# Designing a nanobody against a Carnobacterium protein

Our target is a T4 recombination endonuclease VII dimerisation domain-containing protein from Carnobacterium.

Target sequence: MIVKVKDMPVSYEGERYEKGKELEIKKEYHNDALFLVVKETSDIDKPEDLNKLKKEELQALLDEKGIEYEAEAAKKDLLVLLEDAK

Starting nanobody, numbered sequentially along the chain: QVQLQESGGGLVQAGGSLRLSCAASGGTFRIKLIGWFRQAPGKEREFVAASNWPVDLQYYADSVRGRFTISRDNAKNTVYLEMNSLKPEDTAVYYCAAATNRNINPVNPVEWAFWGQGTQVTVSS

Predicted starting complex, target first:
Amino acid sequence: MIVKVKDMPVSYEGERYEKGKELEIKKEYHNDALFLVVKETSDIDKPEDLNKLKKEELQALLDEKGIEYEAEAAKKDLLVLLEDAK
Amino acid sequence: QVQLQESGGGLVQAGGSLRLSCAASGGTFRIKLIGWFRQAPGKEREFVAASNWPVDLQYYADSVRGRFTISRDNAKNTVYLEMNSLKPEDTAVYYCAAATNRNINPVNPVEWAFWGQGTQVTVSS
């Protein structure tokens, strides 16, 4: 999604964006206090490969990345954790 | 239950450097934002710095911009505040905070769900 910095400057992926600057961010990173939405991007290219993995395979990826999760966490919650880690 | 523990505070000379740590435990998969606040005696808690949990989107208060850096140890649930070019005005108790909702106003302390107990930083002139 394409957003504009409202007031507080941000650093994203090693680049600094001052007030009024536009940048492309992951949709899940949007924050109404930080950004104005300029353009919503399509979710057509959503990463679907993680969705095809079994729960234990998702847990193995989280373990490899050192990300903590509950043994009882649902697949959707494990997917959220992996999405946040990218 | 998410728990946060700060460490690394102490006494430092003006112009010096200090690195604070915030260790997170207990259901840390719920954390979406992590941040630092500080409170000097007789003042309200003020925002210092925050990041999303992978620490690839960061934002800082104007008063610390260019001097403080928020970072994370990829192998641990630990976030750091690297403080450089410290000034006596940076003297405060520093608090780590976590939010489980990404869409909060990060400068507003009441929107943060979990808090550490704080670590004292004293900058002498």

Every structure you will meet is a computer model, and every effect on binding is predicted from those models rather than measured.

## 1. Phe29Tyr and Arg102Leu

Basically, Phe29Tyr and Arg102Leu push predicted binding neither up nor down. Binder position 29, in CDR1, has no lasting contact either way. In CDR3, Arg102 lies against the target's Glu28 and hydrogen-bonds to its backbone. Leucine gives that up and leans on the target's Tyr29, keeping the backbone bond to Asn31. It looks like an even trade, and we keep the parent sequence.

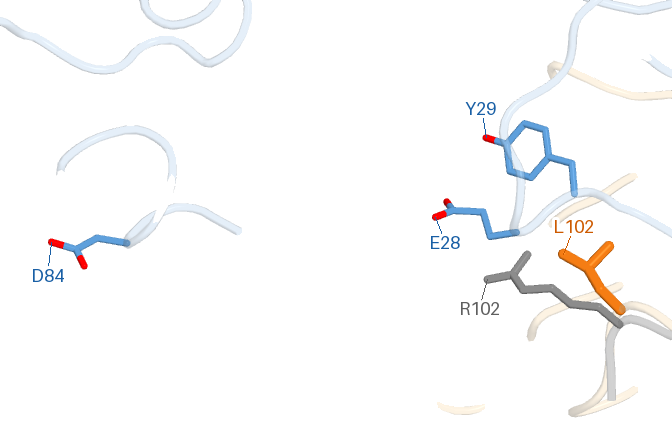
Arg102Leu near target Glu28 and Tyr29, with the old side chain in gray, the new in orange and target residues in blue. Each close-up shows one of several predicted models, with close polar atoms joined by dashes; the text goes by what most predictions agree on, which may be fewer bonds.

## 2. Leu57Thr and Ile104Asn

Two polar substitutions in the binder, Leu57Thr and Ile104Asn, greatly weaken predicted binding. In the parent sequence, Leu57 of CDR2 nestles among the target's Val10, Tyr12 and Phe35, while Ile104 of CDR3 bonds to Asn31 through its backbone. The mutant cannot be placed reliably. Threonine seems a poor match for that greasy patch, but we cannot separate the two effects.

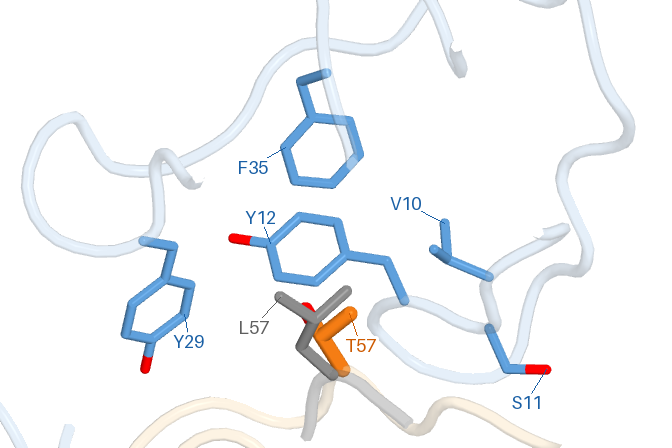
Leu57Thr laid onto the parent's pose, near target Val10, Tyr12 and Phe35.

## 3. Leu57Tyr and Tyr59Gln

Against the target, the Leu57Tyr, Tyr59Gln form is predicted to perform worse than the parent sequence. Both substitutions disturb hydrophobic contacts, since the binder's Tyr59 covers the target's Met8, Val10 and Leu34, right beside Leu57. With no trustworthy pose, we can only suspect that tyrosine crowds one site or glutamine leaves the other poorly covered.

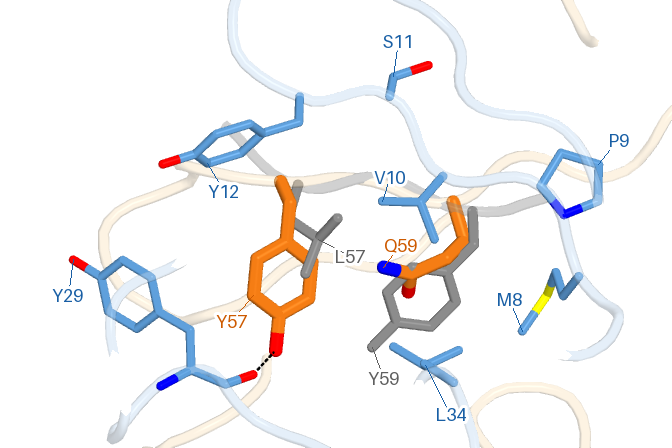
Leu57Tyr and Tyr59Gln near target Met8, Val10, Tyr12 and Leu34.

## 4. Pro54Asn and Asn105Thr

Against the parent sequence, the Pro54Asn, Asn105Thr mutant roughly ties on predicted affinity. Pro54 in CDR2 only grazes the target's Tyr29, and asparagine finds no regular partner. In CDR3, threonine rests on the target's Ala33 just as Asn105 does. The pose shifts: the binder's Val55 takes over Tyr29 from Asp56, which turns to Glu13, and Gln58 adds a hydrogen bond to Ser11. Nothing is gained overall, so neither substitution is kept.

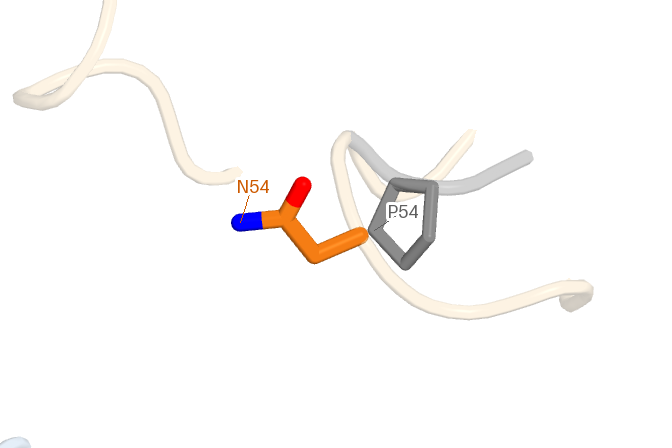
Pro54Asn with the old binder laid onto the new pose, and no target residue close enough to draw.

## 5. Asn52Lys and Asp56Val

Basically, Asn52Lys and Asp56Val push predicted binding downward. Both original CDR2 residues touch the target's Tyr29. Asp56 also hydrogen-bonds to it, and pairs backbone to backbone with Glu13. Valine cannot make that side-chain bond, and lysine brings extra length and charge. Either could be the trouble, as the mutant's pose is uncertain.

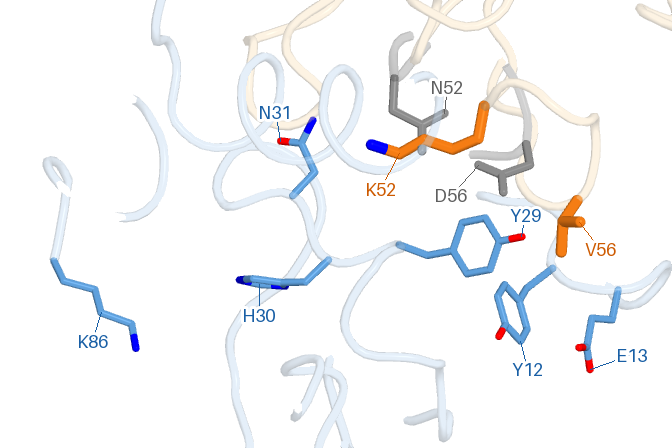
Asp56Val and Asn52Lys near target Tyr12, Glu13 and Tyr29.

## 6. Phe29Thr and Leu57Asp

A CDR1 and CDR2 pairing in the binder, Phe29Thr with Leu57Asp, sharply weakens predicted binding. No dependable pose emerges. The binder's Phe29 has no regular contact to lose, so suspicion falls on the aspartate: burying a charge against the target's Val10, Tyr12 and Phe35 should be costly.

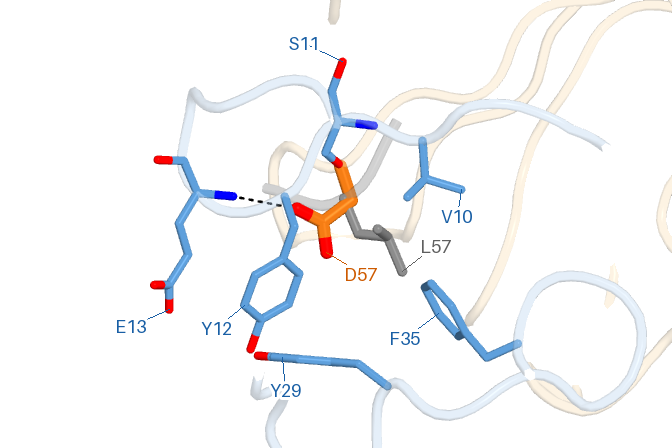
Leu57Asp near target Val10, Tyr12 and Phe35.

## 7. Phe29Arg

Against the target, the Phe29Arg form is expected to perform on a par with the parent sequence. Neither side chain holds a contact with the target. We swap a ring for a positive charge and little happens, so this CDR1 position seems to sit outside the working interface. Phenylalanine stays.

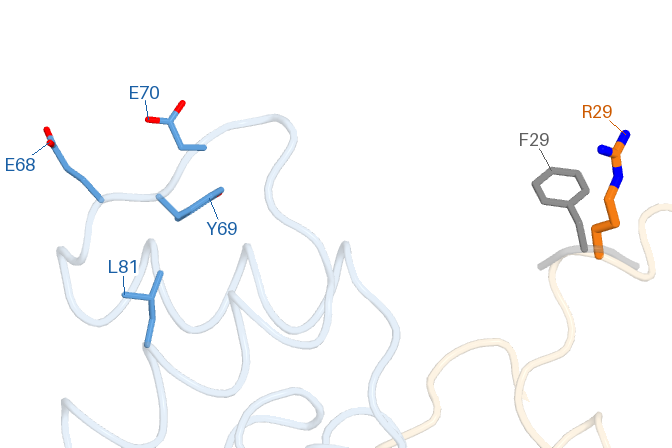
Phe29Arg with target Glu68, Tyr69, Glu70 and Leu81.

## 8. Thr28Lys and Asp56Trp

Against the parent sequence, the Thr28Lys, Asp56Trp mutant loses on predicted affinity. Thr28 in CDR1 does not engage the target, whereas Asp56 works with its Glu13 and Tyr29. A bulky tryptophan may not fit there, though the model offers no firm pose in which to check.

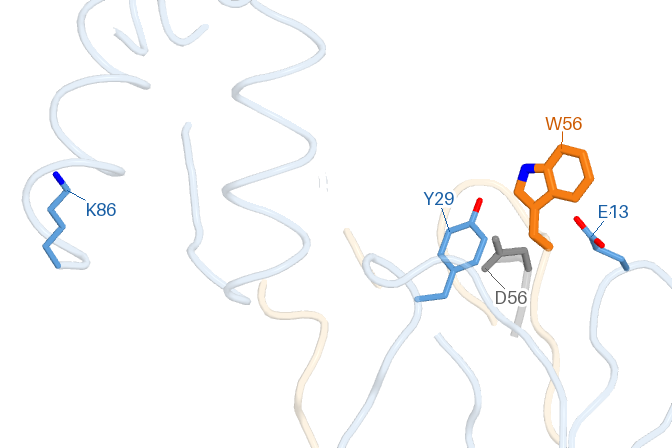
Asp56Trp near target Glu13 and Tyr29.

## 9. Gln58Thr and Pro106Ile

Basically, Gln58Thr and Pro106Ile drive predicted binding down. Gln58 in CDR2 lies along the target's strand at Ser11, bonded backbone to backbone. Pro106 in CDR3 only brushes Asn31, Ala33 and Leu34, but a proline can hold a loop in shape. The mutant has no convincing placement, and either substitution could be responsible.

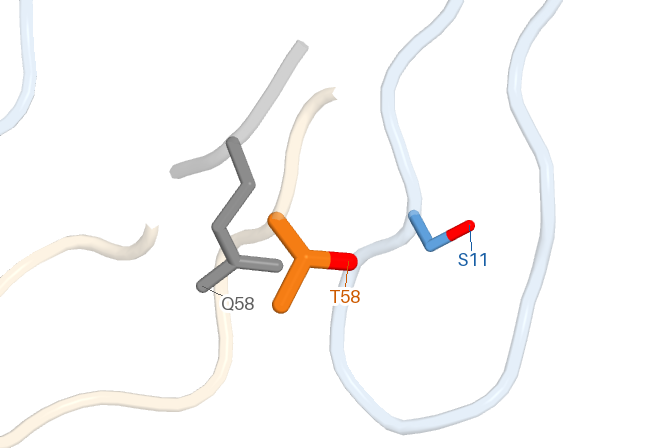
Gln58Thr beside target Ser11.

## 10. Thr28Phe and Arg102Thr

Two threonine swaps in the binder, Thr28Phe and Arg102Thr, leave predicted binding about as it is. Binder position 28 still finds no partner. Although the pose shifts, Thr102 keeps the hydrogen bond to the target's Glu28 backbone and its own backbone bond to Asn31. Arginine's length and charge apparently add little, and the parent sequence stands.

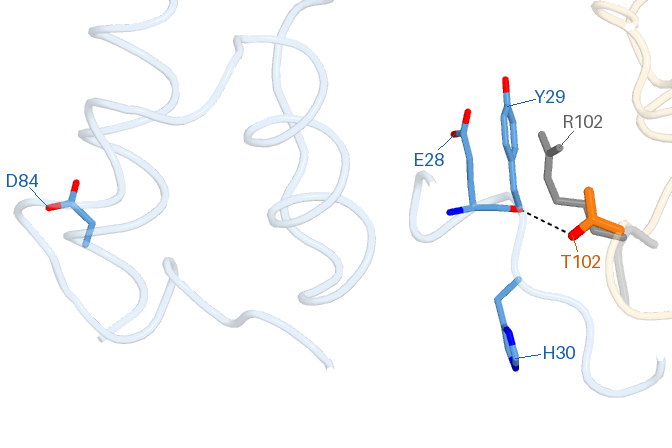
Arg102Thr near target Glu28, Tyr29 and His30.

## 11. Pro54Asn and Arg102Tyr

Against the target, the Pro54Asn, Arg102Tyr form is predicted to perform far better than the parent sequence. Tyr102 leaves the target's Glu28 and settles against Tyr29, retaining the backbone bond to Asn31. Asn54, like the proline, just skims Tyr29. Around them, the binder's Val55 replaces Asp56 on Tyr29, Asp56 moves against Glu13, and Asn103 leans on Asn31 instead of Asp32.

We saw much the same CDR2 rearrangement in mutant 4 without a benefit, so the meeting of two aromatic rings is our likelier explanation. Both substitutions go into the new parent sequence.

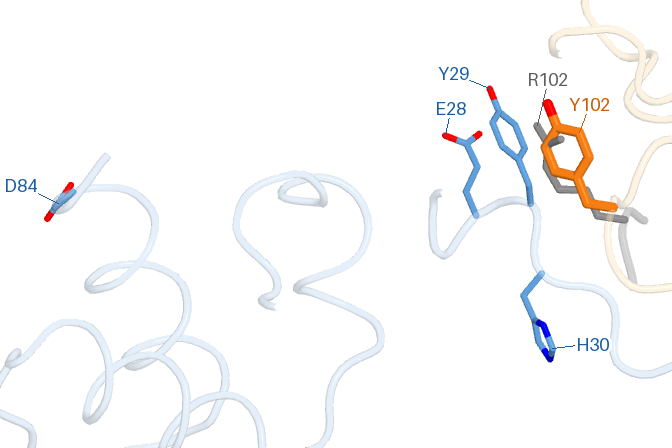
Arg102Tyr near target Glu28, Tyr29 and His30.

## 12. Leu57Val

Against the new parent sequence, the Leu57Val mutant loses heavily on predicted affinity. Leucine reaches the target's Val10, Tyr12 and Phe35, while valine reaches only Tyr12. Here we have position 57 on its own, and being hydrophobic is not enough. The patch seems to need leucine's reach and shape.

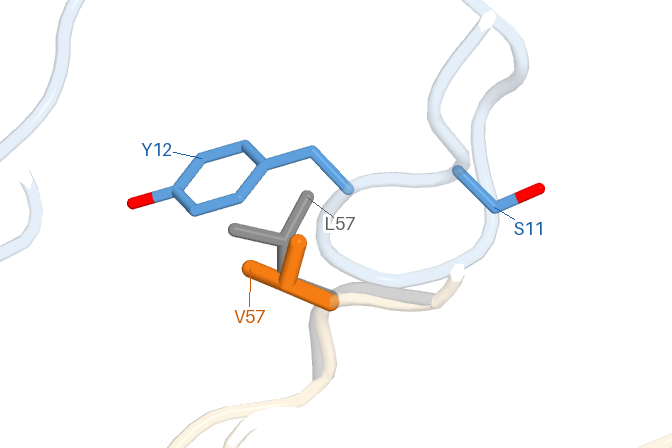
Leu57Val near target Ser11 and Tyr12, with the old binder laid onto the new pose.

## 13. Tyr102Arg

Basically, going back with Tyr102Arg sends predicted binding steeply downward. Arginine regains the bond to the target's Glu28 backbone and even touches Tyr29, but the pose shifts, and the binder's Leu57 loses Phe35. Asn54 is still present, so this isolates the value of Tyr102. Notice that leucine touched Tyr29 too, in mutant 1, without a gain. The flat ring probably matters more than mere contact.

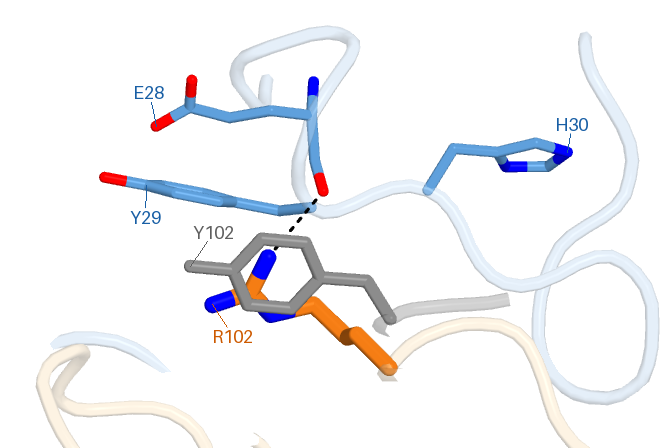
Tyr102Arg near target Glu28, Tyr29 and His30.

## 14. Val55Ile and Gln58Leu

Two CDR2 substitutions in the binder, Val55Ile and Gln58Leu, weaken predicted binding by a wide margin. Leu58 keeps the backbone pairing with the target's Ser11 and adds side-chain contact, but Ile55 loses valine's hold on Tyr29. The binder's Asn52 picks up a hydrogen bond to Tyr29, while Asp56 no longer fits against Glu13 and is left near its like charge. The loop seems less well seated, though this mutant cannot tell us which substitution does it.

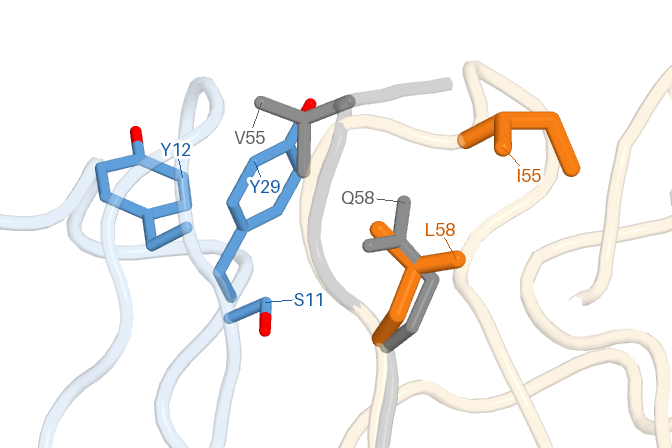
Gln58Leu and Val55Ile near target Ser11, Tyr12 and Tyr29.

## 15. Asn52Pro

Against the target, the Asn52Pro form is predicted to perform far worse than the parent sequence. The binder's Asn52 now only brushes the target's Tyr29, and proline loses that touch. Elsewhere, framework Arg65 slips off the target's Pro9. Such small changes hardly explain the drop; perhaps proline, rigid and lacking a backbone NH, distorts CDR2.

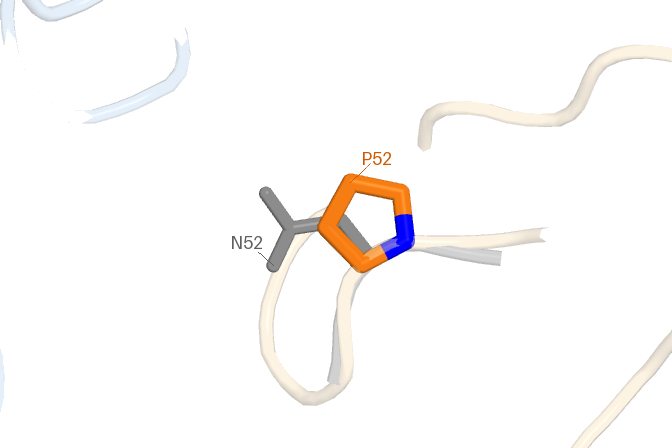
Asn52Pro with the old binder laid onto the new pose, and no target residue near enough to show.

## 16. Ile104Val

Against the parent sequence, the Ile104Val mutant comes out about level on predicted affinity. This CDR3 residue bonds to the target's Asn31 through its backbone, which valine does equally well. The extra carbon seems unimportant, and we stay with isoleucine.

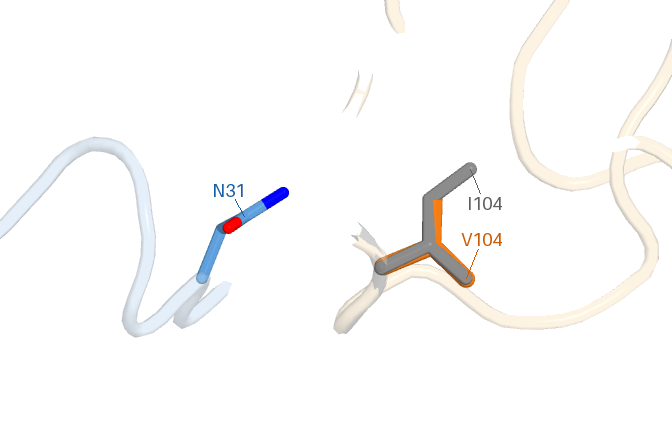
Ile104Val beside target Asn31.

## 17. Val55Ile

Basically, Val55Ile on its own pushes predicted binding upward. Both side chains rest on the target's Tyr29, so the contacts show no new partner, but the larger isoleucine plausibly covers the ring better. That points to Gln58Leu, alone or in combination, as the problem in mutant 14. Ile55 joins the parent sequence.

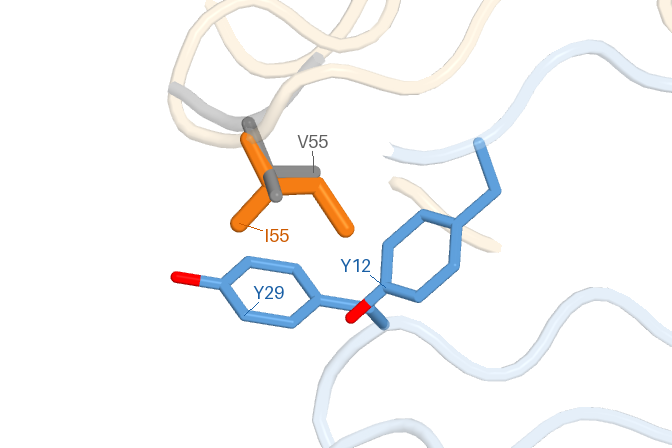
Val55Ile near target Tyr12 and Tyr29.

## 18. Asp56Leu

A hydrophobic substitution in the binder, Asp56Leu, greatly weakens predicted binding. The backbone bond to the target's Glu13 survives, but the close fit against that residue goes, and the binder's Ile55 comes off Tyr29. New contacts, from Asn54 to Tyr29 and from Tyr102 to Glu28, do not compensate. You might expect removing an acid near a glutamate to help, yet aspartate seems to keep this loop in position.

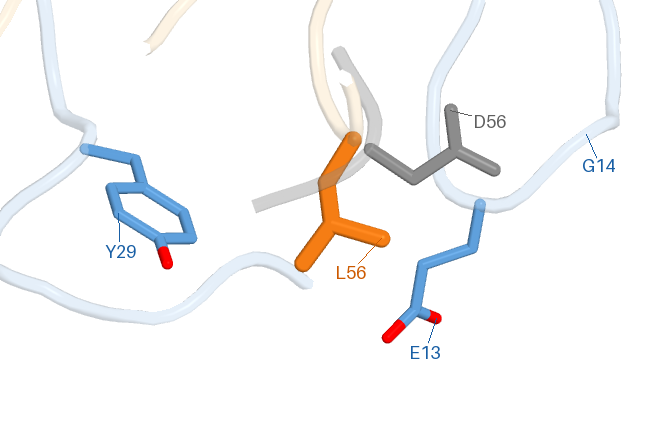
Asp56Leu near target Glu13, Gly14 and Tyr29.

## What this target wants

Our best design is mutant 17, carrying Pro54Asn, Val55Ile and Arg102Tyr. It is predicted to bind far better than the starting nanobody, with moderate confidence in the modelled interface.

Final sequence: QVQLQESGGGLVQAGGSLRLSCAASGGTFRIKLIGWFRQAPGKEREFVAASNWNIDLQYYADSVRGRFTISRDNAKNTVYLEMNSLKPEDTAVYYCAAATNYNINPVNPVEWAFWGQGTQVTVSS

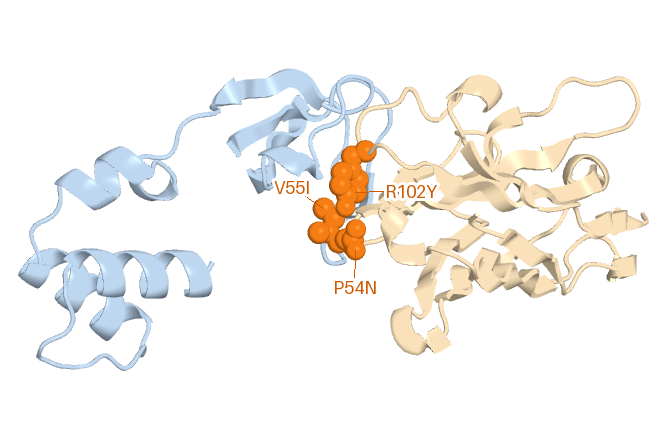
The whole final complex, with the target pale blue, the binder pale orange and side chains that differ from the start as orange spheres.

The predictions favor covering the target's Tyr29 with tyrosine at binder position 102 and isoleucine at 55. Asn54 comes along, with no demonstrated benefit of its own. They also favor leucine at 57, spanning the target's Val10, Tyr12 and Phe35. Beside it, the binder's Tyr59 covers Met8, Val10 and Leu34, with framework Phe47 also on Met8.

Backbone hydrogen bonds tie this together: binder Asp56 to target Glu13, Gln58 to Ser11, and Tyr102 and Ile104 to Asn31. The binder's Asn103 adds hydrogen bonds to Asp32. Binder positions 28 and 29 look tolerant, and conservative changes at 104 and 105 appear to cost little.

What the predictions discourage is shortening Leu57, putting proline at 52, returning to arginine at 102, or making Asp56 hydrophobic. Polar or bulkier residues at 57 and replacements for Gln58 or Tyr59 also fare poorly, though we see those only in pairs. So the modelled recipe is to preserve the shape of CDR2, keep the hydrophobic patch filled, and give the target's Tyr29 an aromatic partner.